# A nanobody against L-dopachrome isomerase

The target was L-dopachrome isomerase, and the binder was a 122-residue nanobody. Nothing was measured in the laboratory: every structure and outcome here was computed.

Target sequence: MPVIHTHVSTPLSAEQRERIKTAYGQAITAVPGKSEGWLMCPFESDMPIYFAGDDSKPAAYVEVNVFGSDVPRSAWEQLTQSIMKALNEELGIPNDRTYIRYTATTDWGWNGSNF

Starting nanobody: EVQLQASGGGFVQPGGSLRLSCAASGSILSFDAIGWFRQAPGKEREFVSAIVGGSNGLSYYADSVKGRFTISRDNSKNTVYLQMNSLRAEDTATYYCAPASGPRTLSGYDYWGQGTQVTVSS

Predicted structure:
């Protein structure tokens, strides 16, 4: 069960959101045993984001949370490339103004139960 | 690349039982869900059962098998089981295990591995 929660300071059209969601669905397969079928993609747009005290340029903050443990570093590296590419191409967000935080945990609830 | 391999099929009379095994070549814990699917000759592949999450996992069944089949997982053996009881001729199919892409849907993977044949006949 993966989540890619995206926060951007730019507007986000429905068409841009659909293309980013599609790119995320392909990208999440870099994490062993993950697929788009369990992927949740929350989007928050038009957020004030200060980076180094500056909100005058586009910025993004992305949280990648997965159910599991022992995710290979190479999986996170591939996600960084894919996510930053999608946000840059669709929204013009520079890579040096994008943070991605990665978390894996076995403390997960779904459908009325905890894992 | 982690692969799933189904085994334990065979010939059985109606009303009989079989237990299928799904062994992973790597860590089975890397999958959110493992499902059983079947394909009879001339039919499309259909969902049978899935187990989702950790050791207490959530089990899902197609209506056609509910109450007769039980899915389970042994994380220490890296294996998912399908206990099939009260077998019927209509259960005759090649059975596959694969990552489940949702609680009753086909996997998003392109590869399903080799299946195991279950034949129920009088």

Residues are numbered sequentially along each chain, not by an antibody scheme. In the starting model, all three binding loops (CDRs) reached the target. In CDR1, S30 and F31 lay against target P32 and G33, respectively. The nanobody's D32 formed a salt bridge with target K34, hydrogen-bonded to the backbone of target M1 and touched target W38.

That tryptophan, set in a short helix, also met the nanobody's A33, V52, A100 and P103. Nearby, target W110 was covered by the nanobody's V52, L58, P103 and framework Y60, which also hydrogen-bonded to target N111.

Each mutant was made from, and compared with, the best design so far, called the baseline.

## D32S/S101Q

Introduced into this binder, D32S/S101Q was a predicted setback for binding. Serine in CDR1 lacked the charge with which D32 had paired with target K34. Glutamine enlarged a CDR3 residue that had only grazed target S35, G37 and W38. The mutant could not be placed reliably, and although the missing charge was a plausible cause, neither edit was tested alone.

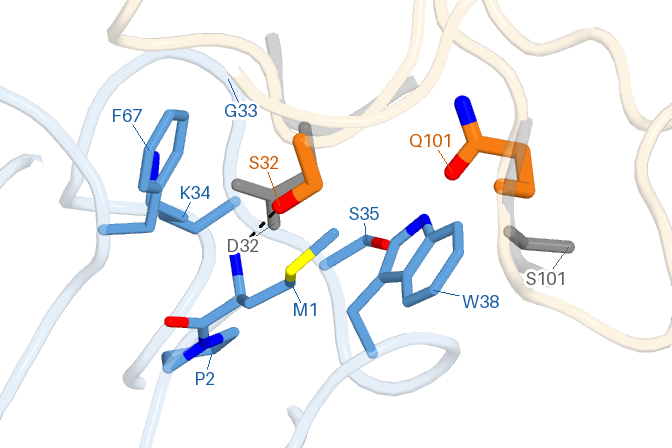
D32S/S101Q near target M1, K34, S35 and W38, with old side chains in gray, new ones in orange and target residues in blue. These views use one predicted model apiece and draw its polar contacts as dashes; the text counts only contacts that most of the models share.

## V52Y/G53I

On this prediction, V52Y/G53I would make binding weaker. In CDR2, V52 had rested against target W38 and W110, while G53 had brushed target F67 and F115. Larger side chains at both positions may have crowded this aromatic surface, but no dependable pose emerged to show it.

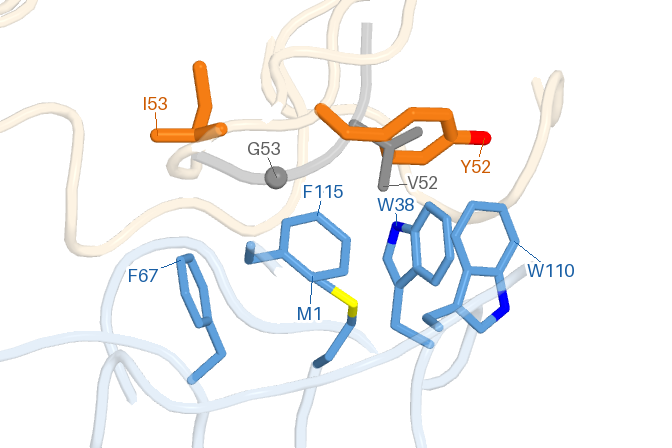
V52Y/G53I beside target W38, F67, W110 and F115.

## G53P/Y109S

G53P/Y109S gave a better binder in the prediction and became the baseline. Proline gave up the glycine's faint contact with target F67 and F115, and CDR3 position 109 made no lasting contact as either tyrosine or serine.

The gains lay elsewhere. The backbone of the nanobody's S101 acquired hydrogen bonds to target S35 and G37. Its V52 traded target W38 and W110 for F67, and its A33 left target W38. Either edit might have acted indirectly, by changing how the loops sat.

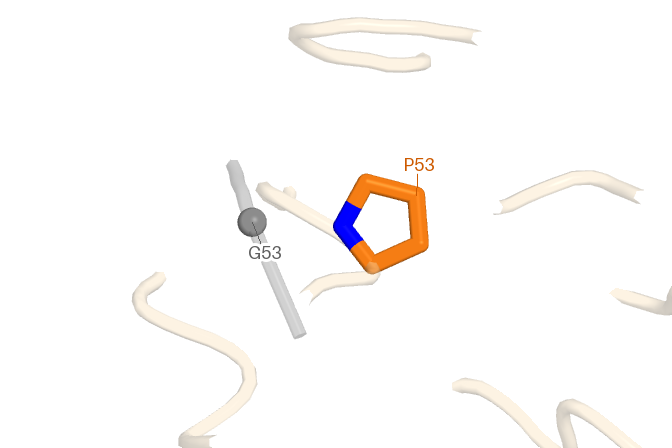
G53P, with the old binder laid onto the new pose and no target residue close enough to draw.

## D32K/S101W

The predicted consequence of D32K/S101W was greatly weakened binding, with no reliable pose. Lysine put a positive charge where aspartate had paired with target K34, inviting repulsion. Tryptophan added a large ring where the S101 backbone had bonded to target S35 and G37. Either could have disrupted the fit.

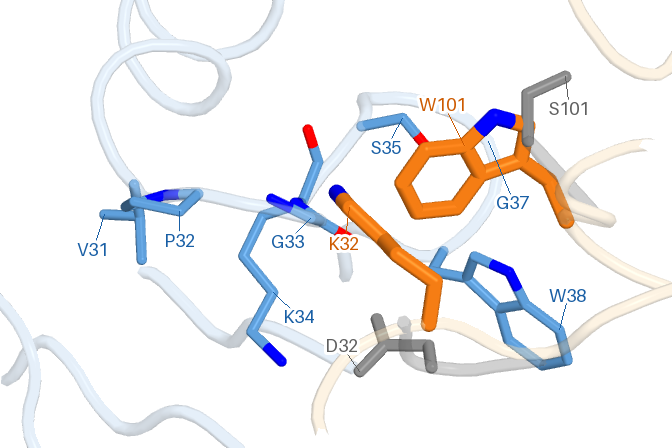
D32K/S101W laid onto the earlier design's pose, near target K34, S35, G37 and W38.

## A100V

The A100V substitution reduced predicted affinity for the target. In CDR3, A100 had hydrogen-bonded to target W38 through its backbone. Valine offered the same backbone groups, yet the mutant's position on the target became uncertain. The contacts did not explain the loss on this baseline.

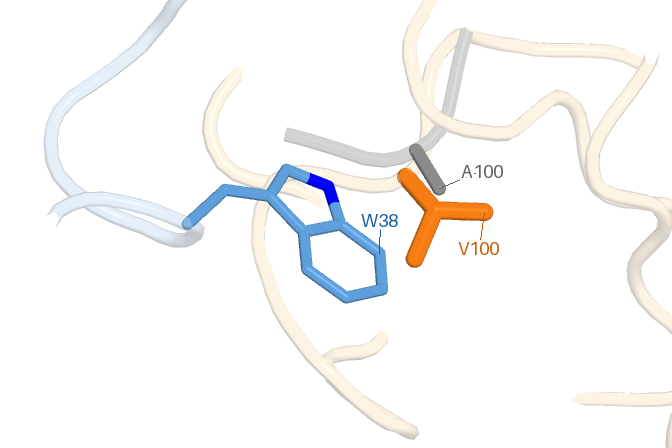
A100V beside target W38.

## A100V/S109Y

Introduced together, A100V and S109Y were a large setback for predicted binding, again without a trustworthy pose. The valine sat at the backbone link to target W38, and the tyrosine replaced a serine that had made no regular contact. The drop exceeded that of A100V alone, hinting that serine at 109 helped indirectly, at least alongside valine.

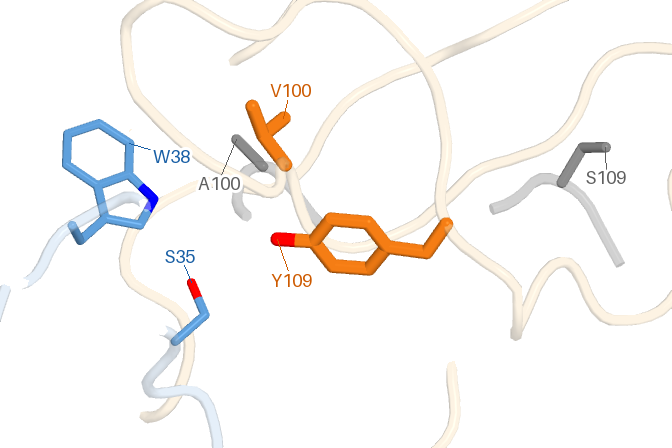
A100V/S109Y with target S35 and W38.

## N56D/G102N

On this prediction, N56D/G102N would weaken binding. In CDR2, aspartate lost the light touch of N56 on target F115. In CDR3, asparagine skimmed target G37 and W38 much as glycine had.

Elsewhere, the nanobody's D32, V52 and L58 lost packing against target K34, F67 and F115, respectively. Its A33 regained target W38 and its Y60 bonded to target N111, but these gains apparently did not compensate. The loss could not be assigned to either edit.

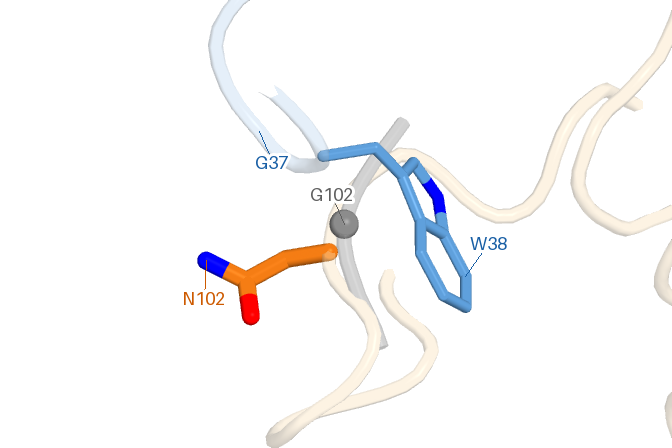
G102N beside target G37 and W38.

## S30D/N56G

S30D/N56G made a worse binder in the model. In this baseline, S30 had only brushed target P32 and G33, and N56 had done the same to target F115. The edits added a charge to CDR1 and flexibility to CDR2. The mutant found no convincing placement, a result that such slight contacts did not explain.

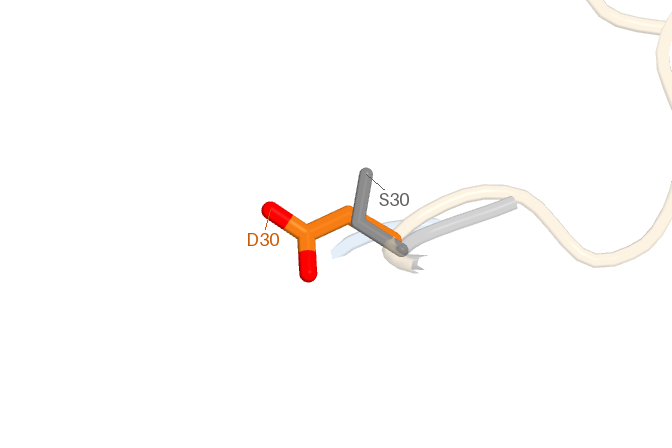
S30D, with no target residue close enough to draw.

## G102A

The computed consequence of G102A was much weaker binding. The glycine had lain at the edge of target S35, G37 and W38, and adding just a methyl group left the pose unresolved. This version of CDR3 may have depended on glycine's backbone freedom, although the contacts could not establish that.

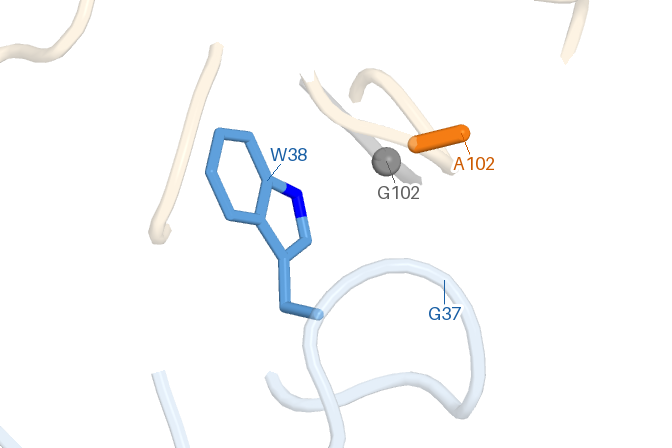
G102A beside target G37 and W38.

## L29A/P53G

The L29A/P53G substitutions enhanced predicted affinity and were carried forward. In CDR1, L29 had made no consistent contact, whereas A29 lay against target D70 and formed a backbone-to-backbone hydrogen bond with target S69. The nanobody's S30 gained hydrogen bonds to target P32 and K34, and its F31 settled against target P32.

The restored G53 lightly touched target M1, F67 and F115, while the nanobody's V52 and L58 lost some aromatic contacts. The smaller residue at 29 may have let CDR1 approach more closely, but its effect was not separated from that of P53G.

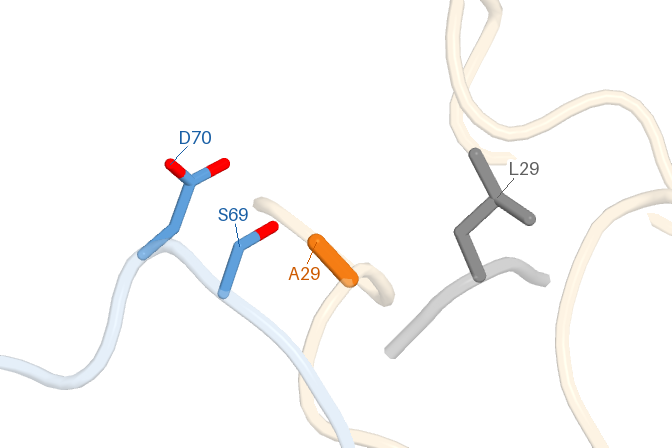
L29A beside target S69 and D70.

## A29L/V52Y

Introduced into the new baseline, A29L/V52Y was a severe predicted setback. Leucine returned bulk to the spot where A29 met target S69 and D70, and tyrosine replaced the valine lying against target W38 and W110. No reliable pose remained. Both mutants carrying V52Y had fared poorly, consistent with crowding, though each included another edit.

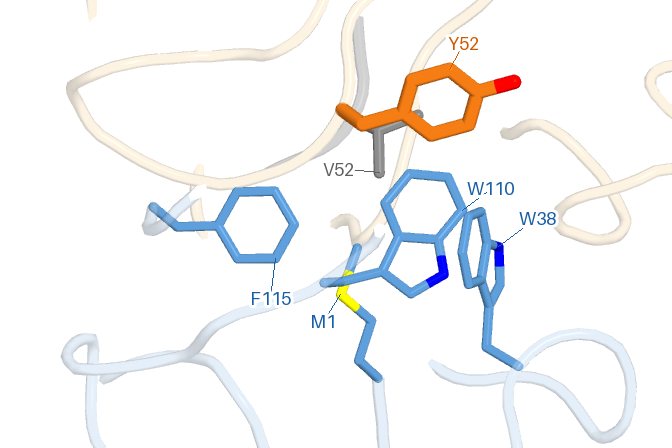
V52Y among target M1, W38, W110 and F115.

## G102D

On this prediction, G102D would make binding stronger, and it joined the baseline. The aspartate only grazed target W38, where glycine had grazed both G37 and W38, and it formed no salt bridge. However, the nanobody's neighbouring P103 gained contact with target G37, and its V52 and L58 both reached target F115.

The benefit therefore appeared indirect. Alanine, and asparagine in a double mutant, had done poorly here on an earlier baseline, so the difference could have reflected the side chain, the surrounding loops or both.

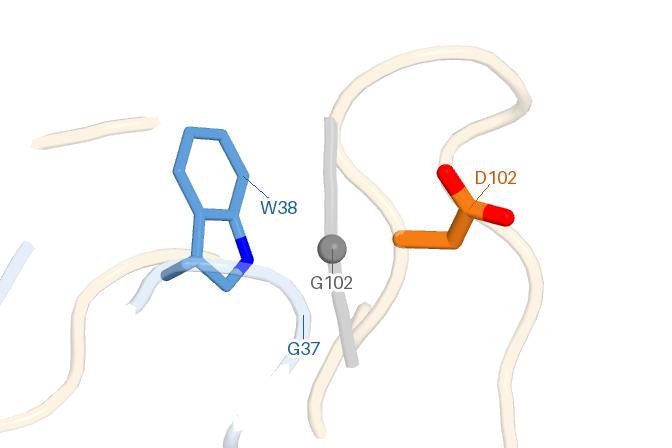
G102D beside target G37 and W38.

## D32W

D32W produced a far worse binder in the prediction, with no credible pose. Tryptophan could not reproduce the aspartate's salt bridge to target K34, and its ring had to fit among target M1, K34 and W38. This single edit supported the inference that the site favored a small, negatively charged side chain.

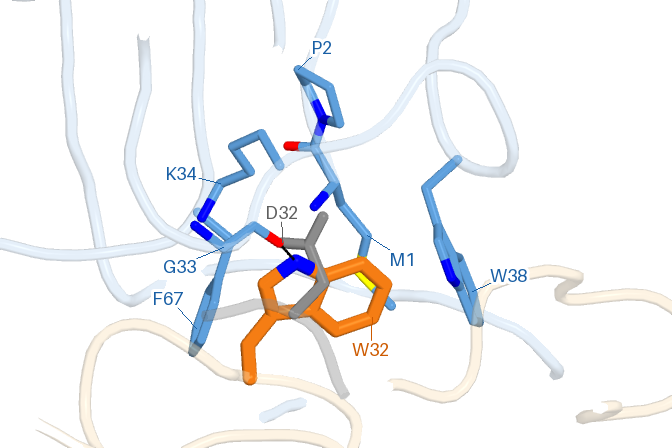
D32W among target M1, K34, W38 and F67.

## S27G/D32Y

The predicted consequence of S27G/D32Y was sharply weakened binding. Glycine removed the hydroxyl of S27, a CDR1 residue that had hydrogen-bonded to target D70. Tyrosine replaced the charged partner of target K34 with a neutral ring. The mutant could not be placed with confidence. Given the result for D32W, the tyrosine might have sufficed, leaving the cost of S27G unknown.

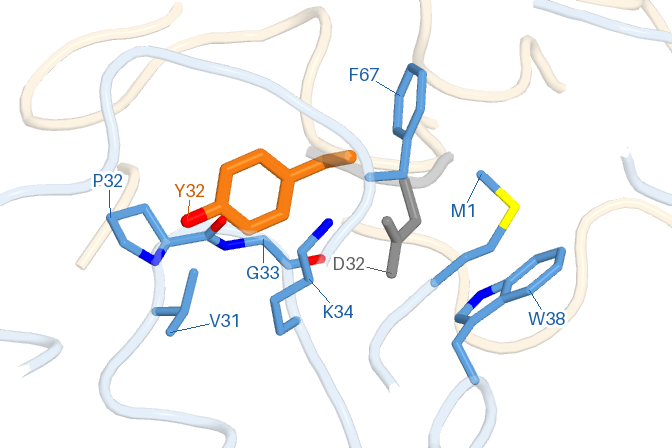
D32Y laid onto the earlier design's pose, near target M1, K34 and W38.

## L58N

The L58N substitution was roughly neutral with respect to predicted affinity and was not retained. In CDR2, leucine had rested on target W110, S113 and F115. Asparagine exchanged that packing for a hydrogen bond to target S113. The two kinds of contact seemed to be of similar value on this partly aromatic, partly polar surface.

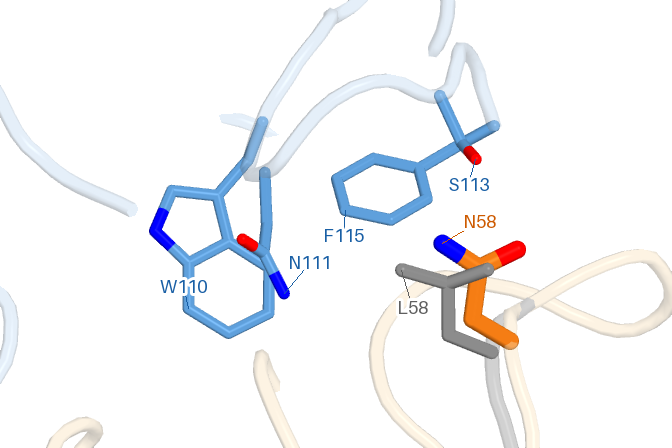
L58N near target W110, N111, S113 and F115.

## G54D

Introduced into this binder, G54D was a neutral change for predicted binding, and the baseline stood. The CDR2 glycine had barely reached target F67 and F115. Aspartate made fuller contact with F67, but the nanobody's L58 lost target F115, so the gain and loss may have cancelled.

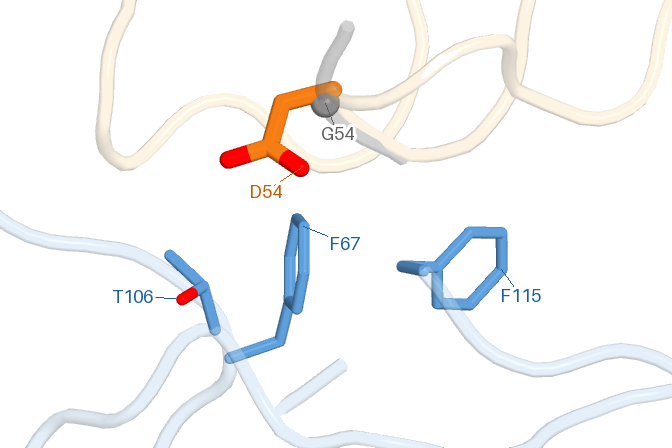
G54D near target F67, T106 and F115.

## G54L/G57L

On this prediction, G54L/G57L would make binding far weaker. Both CDR2 glycines had lightly touched target F115, and G54 also F67. The new L54 lay against target F67 and T106, while L57 only brushed target N114.

Meanwhile, CDR1 lost the contacts that S27 and A29 had made with the target's S69–D70 loop. Added bulk in CDR2 may have tilted the nanobody, gaining local packing at the expense of distant hydrogen bonds.

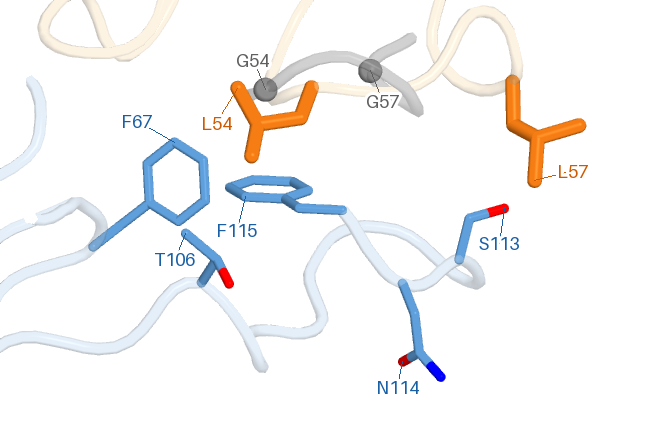
G54L/G57L near target F67, T106, N114 and F115.

## A100V

A100V, made on the current baseline, gave a better predicted binder and was kept. Valine preserved the alanine's backbone hydrogen bond to target W38 and added no new contact, while the nanobody's Y60 lost its packing against target W110. The contacts did not explain the gain. The same edit had been unfavorable before L29A, P53G and G102D were present, so its effect evidently depended on those surroundings.

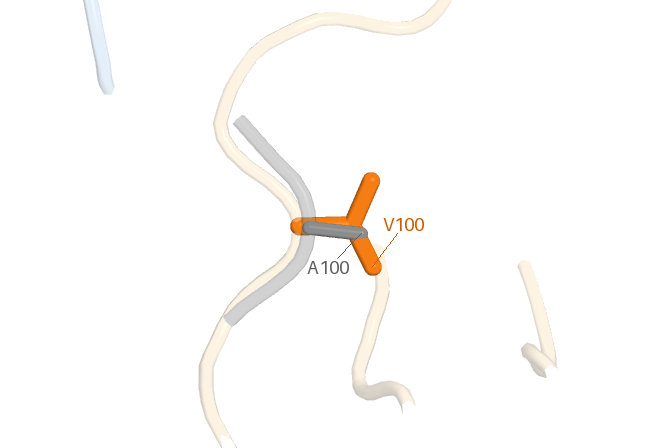
A100V, with no target residue close enough to draw.

## What the target favors

The best design carried L29A, A100V, G102D and Y109S. Its predicted binding was far better than that of the starting nanobody, and its interface was modelled with confidence.

Final nanobody: EVQLQASGGGFVQPGGSLRLSCAASGSIASFDAIGWFRQAPGKEREFVSAIVGGSNGLSYYADSVKGRFTISRDNSKNTVYLQMNSLRAEDTATYYCAPVSDPRTLSGSDYWGQGTQVTVSS

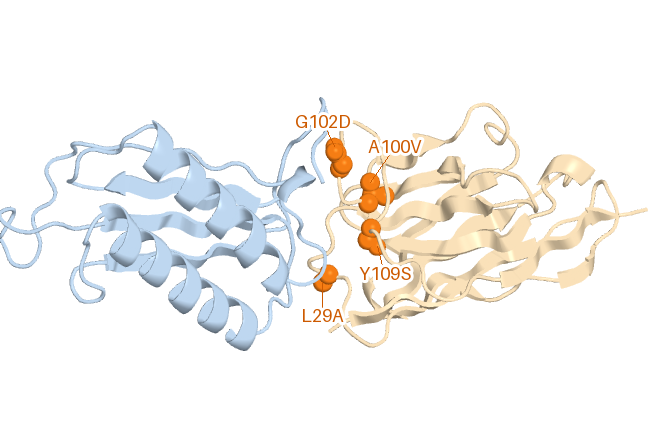
The final complex, with the target in pale blue, the nanobody in pale orange and the side chains that differ from the start as orange spheres.

The predictions favored aspartate at nanobody position 32, paired with target K34 and bonded to the backbone of target M1. Every mutant that replaced it fared worse. They also favored a close approach by the rest of CDR1, with alanine at 29 and serines at 27 and 30 supplying hydrogen bonds to target P32, K34, S69 and D70.

Target W38, W110 and F115 were best covered by modest nonpolar side chains: the nanobody's A33, V52, L58 and P103, although asparagine served about as well at 58. Framework Y60 added a hydrogen bond to target N111. CDR3 met target S35 and W38 through the backbone of positions 101 and 100. Its V100 and D102 helped in the final setting, and S109 appeared to act indirectly.

The predictions argued against removing or reversing the charge at 32, and against large side chains at 52, 101 or the CDR2 glycines, though the evidence on those latter positions came from double mutants. Edits at 100 and 102 needed to be judged afresh whenever the surrounding loops changed.